The binder, a nanobody, covered a mostly helical surface of an ankyrin repeat protein from Actinomycetes. Leucines and alanines lay there among arginines and aspartates, bordered by a short turn and the loop at the target's N-terminus.

Target sequence: MESPLSPDDLAQLIEQAAETGDLALLRRLADAGSTDALDQLVESATEQENYDELRRLAAAGNQDAADILAELDADT

Starting binder: QVQLQESGGGLVQAGGSLRLSCAASGSNLRNIIMGWYRQAPGKQREFVAISLFGKPLLAGSVKGRFTISRDNAKNTVYLQMNSLEPEDTAVYYCNVEFEKLDYWGQGTQVTVSA

Backbone model:
Amino acid sequence: MESPLSPDDLAQLIEQAAETGDLALLRRLADAGSTDALDQLVESATEQENYDELRRLAAAGNQDAADILAELDADT
Amino acid sequence: QVQLQESGGGLVQAGGSLRLSCAASGSNLRNIIMGWYRQAPGKQREFVAISLFGKPLLAGSVKGRFTISRDNAKNTVYLQMNSLEPEDTAVYYCNVEFEKLDYWGQGTQVTVSA
């Protein structure tokens, strides 16, 4: 019987991914259902200026990503 | 660069089992994260399972029926699929993260007949 990831384990993984800029790990955790990882993915993608990630998230319905992209368009 | 070799798909009757394999190869592969996604016709690709630092994380829809395991010496991940249902019919994709980049297999068809 394997142990699933605990909420504490998940939080540590999200924090580590944020510190290292690991968007791929954040994406996997968000795909697995973590709303905390999804929020962090948007934040980290913004920090990295990874507009492809933000566009993917907005197309999938993430309002924060859509709002960020709209602000970037207004600033240009 | 990472190359992925998937195998193990096919046709099976409901209630049956299949085991998928995905071997990763490339120079200096370390700390790779391996898992599985699937995509049924007309649907978005969905998460199935990932092996994270020796701990599995599985989608709720397959929990209790699927098991993910890994042979670190071979950089190979396995997906054991038991109690298969027609709703599991999809192309299954191996996913590997190495050095913050995603790599994807070509996909292997799994078809579960009623």

All structures and outcomes here came from computation, not from measurement. Residues are numbered sequentially along each chain rather than by an antibody scheme. Each trial mutated the template, meaning the best design so far.

## Trial 1: Ile33 and Glu97

Ile33 to Phe in CDR1 was paired with Glu97 to Gln in CDR3. Both original residues touched target Arg28, and Glu97 also met target Ala24 and lay near the like charge of Asp22. Predicted affinity was about the same, so the template stayed. Both new residues reached target Leu25, and Gln97 hydrogen-bonded to target Asp22, gains perhaps offset by their lost contact with Arg28.

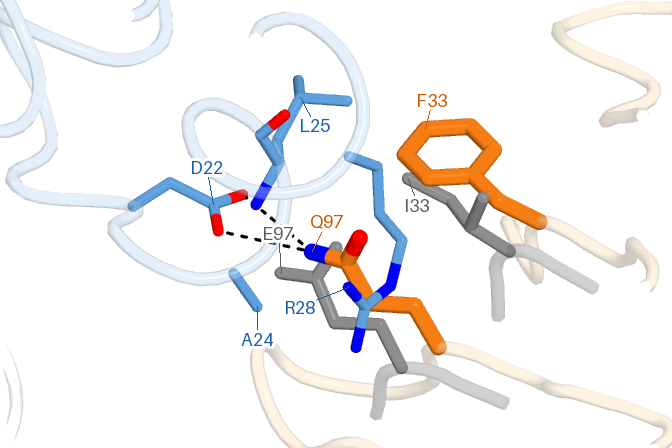
Ile33 to Phe and Glu97 to Gln, with old side chains gray, new ones orange, and target Asp22, Ala24, Leu25 and Arg28 blue. The close-ups each come from a single predicted structure, whose polar contacts are dashed; the text goes by what most predictions agree on, which may be fewer bonds.

## Trial 2: Glu97

Glu97 to Leu replaced the same acid beside target Asp22, this time alone. The mutation was predicted to make the binder more potent, and it entered the template. Leu97 rested against target Ala24, Leu25 and Arg28. It probably relieved charge repulsion while offering a moderately sized nonpolar side chain to the helix.

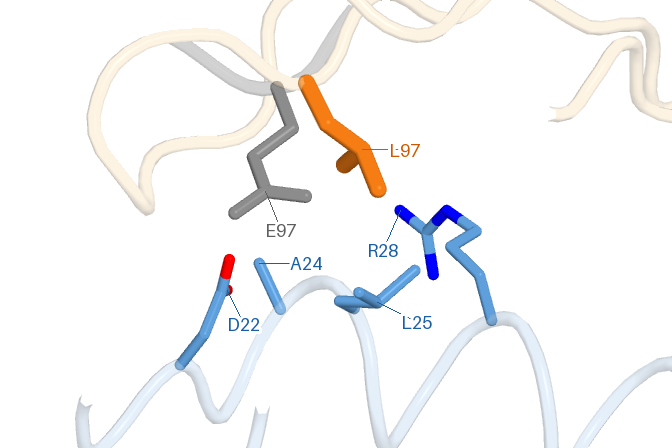
Glu97 to Leu, with target Asp22, Ala24, Leu25 and Arg28.

## Trial 3: Leu97

Leu97 to Trp enlarged the side chain lying against target Ala24, Leu25 and Arg28. With tryptophan included, the binder was expected to fall far short of the template, which was kept. No reliable binding pose emerged, possibly because the double ring could not fit.

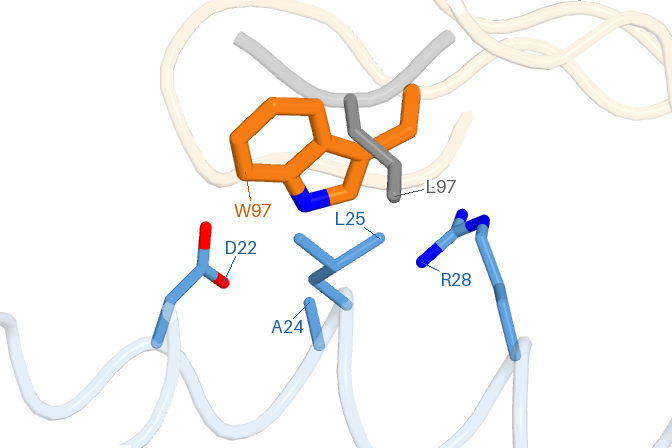
Leu97 to Trp, with target Asp22, Ala24, Leu25 and Arg28.

## Trial 4: Ile50 and Leu97

Ile50 to Asn in CDR2 and Leu97 to Ser made two residues touching target Arg28 polar. Swapped into the template, they impaired predicted binding and were dropped. The pose was uncertain. Lost nonpolar packing was a plausible cause, though neither mutation could be singled out.

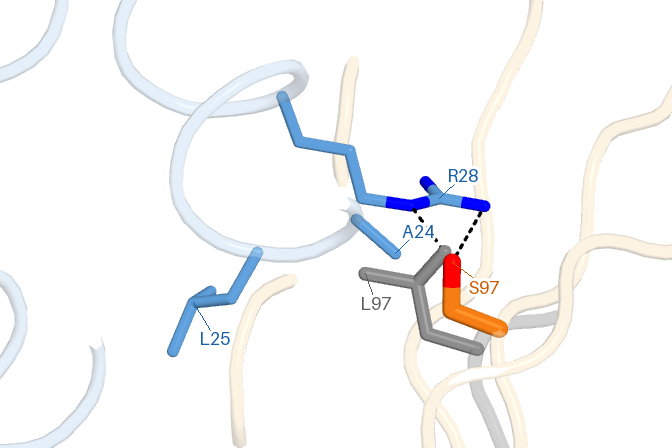
Leu97 to Ser, with target Ala24, Leu25 and Arg28.

## Trial 5: Asn28 and Arg30

Asn28 to Gly and Arg30 to Ser changed two binder CDR1 residues that lacked steady target contact. With both, the modelled grip was about the same, and the template stayed. The replacements made no lasting contact either, which likely explained the result.

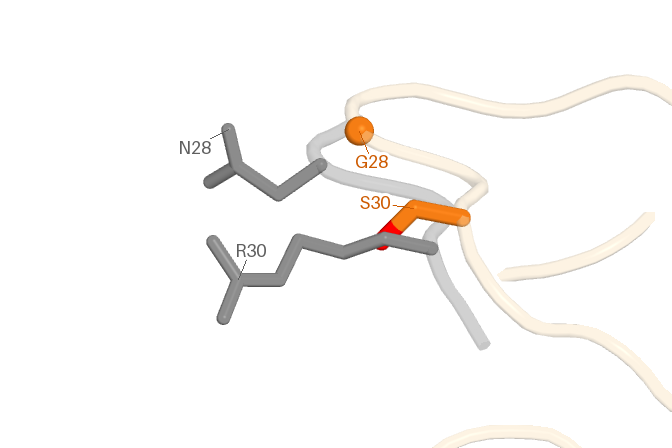
Asn28 to Gly and Arg30 to Ser, with no target residue near enough to draw.

## Trial 6: Leu52

Leu52 to Tyr altered a CDR2 residue resting on target Leu13. Predicted affinity held roughly level, and the mutation was not adopted. Tyr52 touched target Leu5 and Leu13, and binder Leu57 reached Leu5 too, but binder Phe53 lost Leu13, suggesting an even trade.

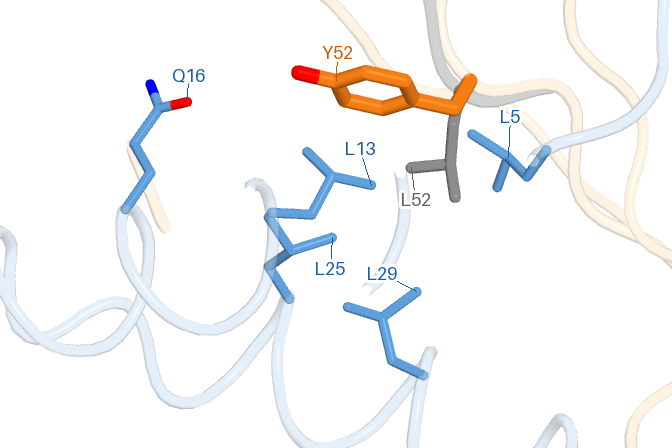
Leu52 to Tyr, with target Leu5, Leu13, Gln16, Leu25 and Leu29.

## Trial 7: Leu57 and Lys100

Leu57 to Phe in CDR2 accompanied Lys100 to Tyr in CDR3. Leu57 had touched target Ala32, while Lys100 lay against target Asp22 and hydrogen-bonded to the Thr20 backbone. The pair was predicted to render the binder less potent and was discarded. No dependable pose was found, so added bulk and lost positive charge both remained possible causes.

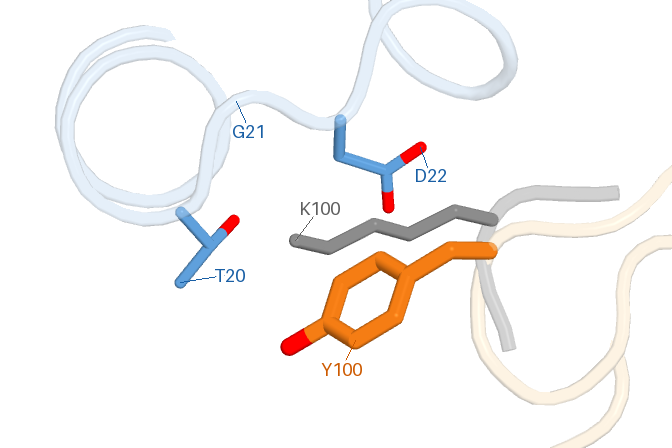
Lys100 to Tyr, with target Thr20, Gly21 and Asp22.

## Trial 8: Asp102

Asp102 to Gln neutralized a CDR3 residue that formed salt bridges with target Arg27 and Arg28. Carrying it, the binder was expected to underperform the template by a wide margin, so Asp102 stayed. The variant could not be placed with confidence. An amide probably could not replace a negative charge facing two arginines.

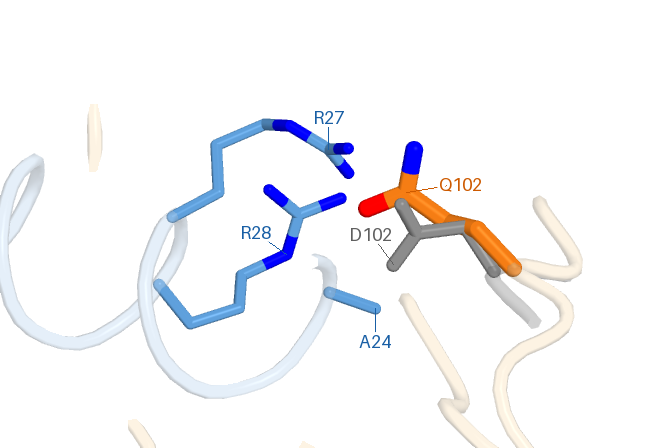
Asp102 to Gln, laid onto the template's pose, with target Ala24, Arg27 and Arg28.

## Trial 9: Leu101

Leu101 to Met changed a CDR3 residue with no consistent target contact. The swap left predicted binding essentially unaltered and was not kept. Met101 did not engage the target either, and a new contact between binder Pro56 and target Ser3 apparently added little.

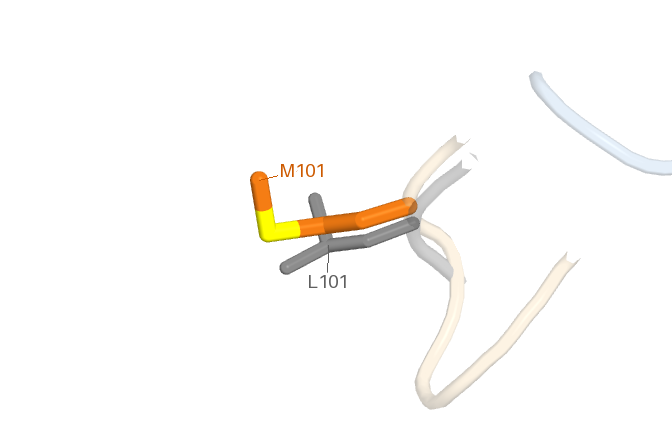
Leu101 to Met, with no target residue near enough to draw.

## Trial 10: Pro56 and Leu57

Pro56 to Thr and Leu57 to Ile changed neighbours in CDR2. Pro56 had only grazed target Glu2 through Leu5, and Leu57 touched target Ala32. With both mutations, the binder was predicted to grip far better, and it became the template.

Thr56 touched target Glu2 and made backbone-to-backbone hydrogen bonds with Ser3 and Leu5, while Ile57 contacted target Leu5 and Ala32. Binder Ser51 and Lys55 gained hydrogen bonds to target Glu2 and Ser3, respectively, and binder Arg70 met Glu2. Proline lacks a backbone NH, so replacing it may have let the chains pair, although the two mutations were not tested separately.

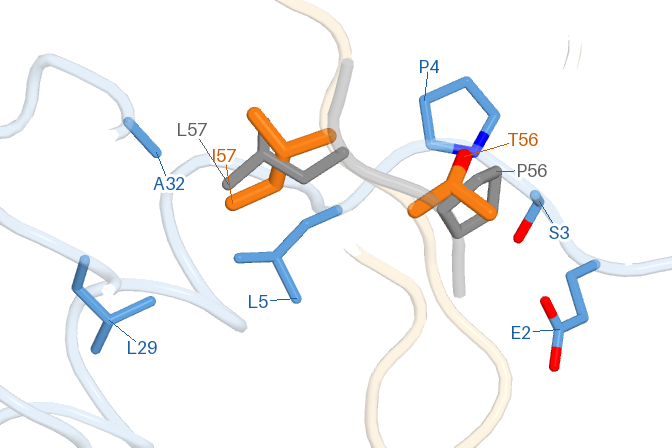
Pro56 to Thr and Leu57 to Ile, with target Glu2 through Leu5, Leu29 and Ala32.

## Trial 11: Asp102

Asp102 to Ile put a hydrocarbon in place of the acid bridging target Arg27 and Arg28. Predicted affinity fell sharply, and the template stayed. No trustworthy pose emerged. As with glutamine, the missing charge was the likely reason.

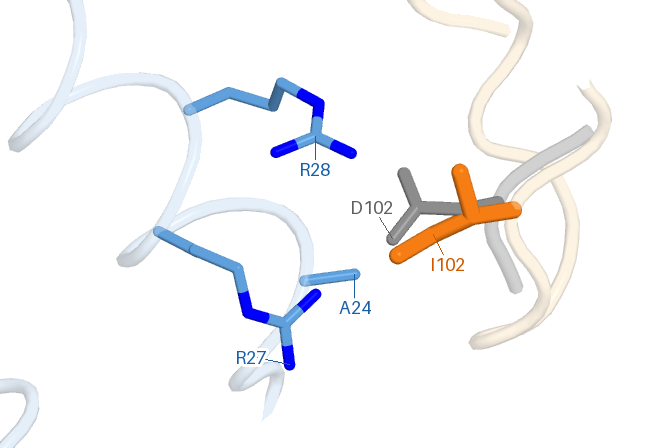
Asp102 to Ile, laid onto the template's pose, with target Ala24, Arg27 and Arg28.

## Trial 12: Lys55

Lys55 to Ser shortened a CDR2 residue that touched target Pro4 and Leu5, hydrogen-bonded to Ser3 and formed a salt bridge with Asp9. The binder was predicted to be about equally potent, so Lys55 remained. Ser55 kept only the Leu5 contact, suggesting that this salt bridge contributed little.

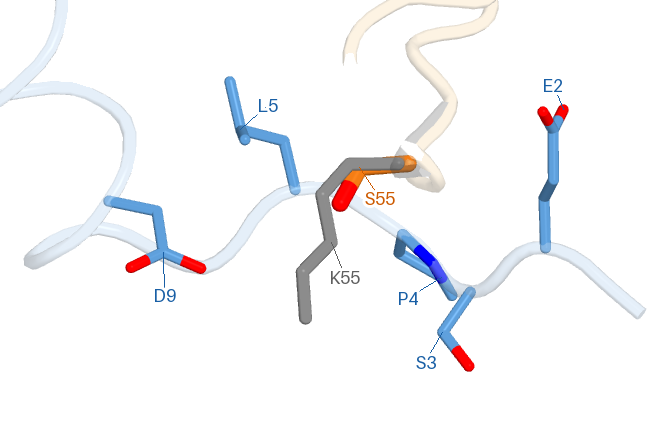
Lys55 to Ser, with target Glu2 through Leu5 and Asp9.

## Trial 13: Leu52 and Gly54

Leu52 to Glu and Gly54 to Lys added charges to CDR2. Leu52 had contacted target Leu13, while Gly54 skimmed target Glu2 and Ser3. With these included, the binder was expected to trail the template badly, and both were dropped.

Glu52 still touched target Leu13 and Lys54 made a backbone hydrogen bond with target Ser3, but binder Phe53 and Lys55 lost target Leu13 and Pro4, respectively. Placing a charge against leucine, or losing glycine's flexibility, may have been costly.

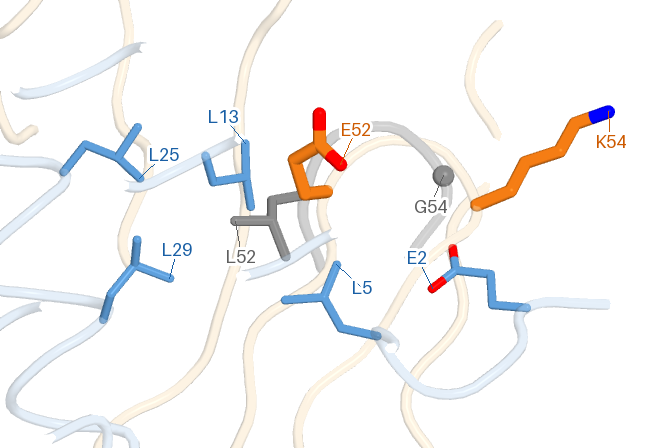
Leu52 to Glu and Gly54 to Lys, with target Glu2, Leu5, Leu13, Leu25 and Leu29.

## Trial 14: Phe53 and Asp102

Phe53 to Leu changed a contact with target Leu13, and Asp102 to Asn changed the partner of target Arg27 and Arg28. Swapped into the template, they severely impaired predicted binding and were discarded. Leu53 kept its contact, but Asn102 only brushed the arginines. Given the earlier mutations at 102, the lost salt bridges were the likelier cause.

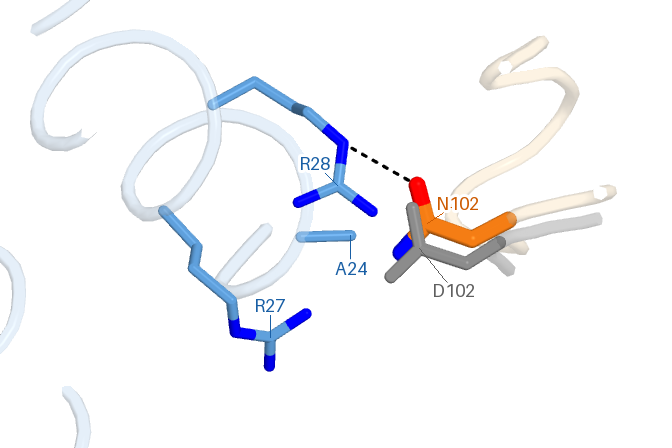
Asp102 to Asn, with target Ala24, Arg27 and Arg28.

## Trial 15: Ser51 and Ile57

Ser51 to Arg and Ile57 to Tyr enlarged two CDR2 residues. Ser51 had hydrogen-bonded to target Glu2, and Ile57 had touched target Leu5 and Ala32. With both, the modelled grip was far worse, and the template stayed.

Arg51 formed a salt bridge with target Glu2, which binder Arg70 no longer touched. Tyr57 hydrogen-bonded to the backbone of target Ala32 but lost Leu5. Crowding may have outweighed the new bonds.

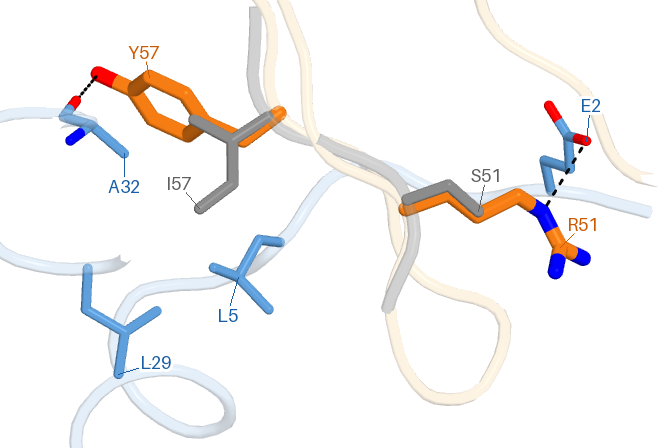
Ser51 to Arg and Ile57 to Tyr, with target Glu2, Leu5, Leu29 and Ala32.

## Trial 16: Leu97 and Lys100

Leu97 to Thr came with Lys100 to Arg. Leu97 had covered target Ala24, Leu25 and Arg28, while Lys100 met target Thr20 and Asp22. Predicted affinity improved, and both mutations entered the template.

Arg100 kept the hydrogen bond to the backbone of target Thr20 and added a salt bridge with Asp22. Thr97 made only glancing contact, and binder Phe53 reached target Leu25, while some packing on target Arg28 and Leu13 was lost. The salt bridge may have outweighed those losses, but neither mutation was tested alone.

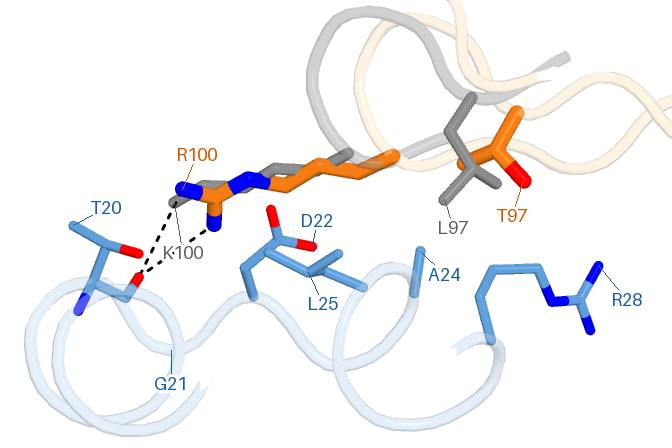
Leu97 to Thr and Lys100 to Arg, with target Thr20, Asp22, Ala24, Leu25 and Arg28.

## What the predictions favored

The best design carried Pro56 to Thr, Leu57 to Ile, Glu97 to Thr and Lys100 to Arg. It was predicted to bind far better than the starting nanobody, with a confidently modelled interface.

Final binder: QVQLQESGGGLVQAGGSLRLSCAASGSNLRNIIMGWYRQAPGKQREFVAISLFGKTILAGSVKGRFTISRDNAKNTVYLQMNSLEPEDTAVYYCNVTFERLDYWGQGTQVTVSA

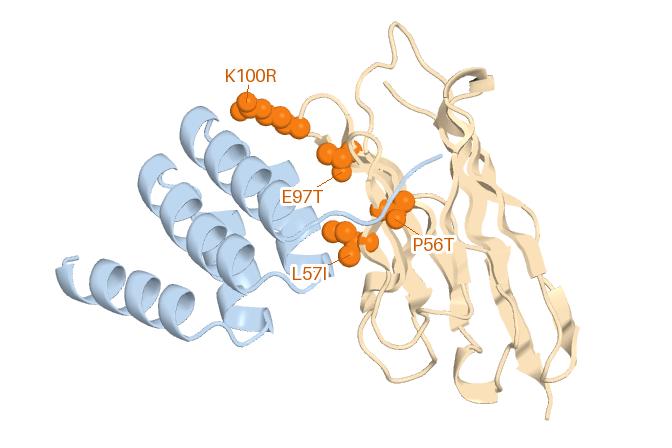
The final complex, with the target pale blue, the binder pale orange and side chains that differ from the start as orange spheres.

The predictions most consistently favored aspartate at binder position 102, facing target Arg27 and Arg28. Nearby, they favored an uncharged, modestly sized residue at 97 and a positive one at 100 beside target Asp22, with threonine and arginine the best pair tried. In CDR2, they favored Thr56 with Ile57, combining backbone pairing along the target's N-terminal loop with aliphatic packing on its Leu5 and Ala32. Binder Tyr37, Phe47, Ile50 and Asn95 supplied further contacts around target Arg28, Asp31 and Ala32, while binder Phe53 covered target Leu13 and Leu25.

The mutations tried at binder positions 28, 30, 55 and 101 mattered little. The clearest things to avoid were neutralizing 102 and placing tryptophan at 97. On the weaker evidence of paired mutations, the predictions also disfavored aromatic rings at 57, charges at 52 and 54, and polar residues at both 50 and 97.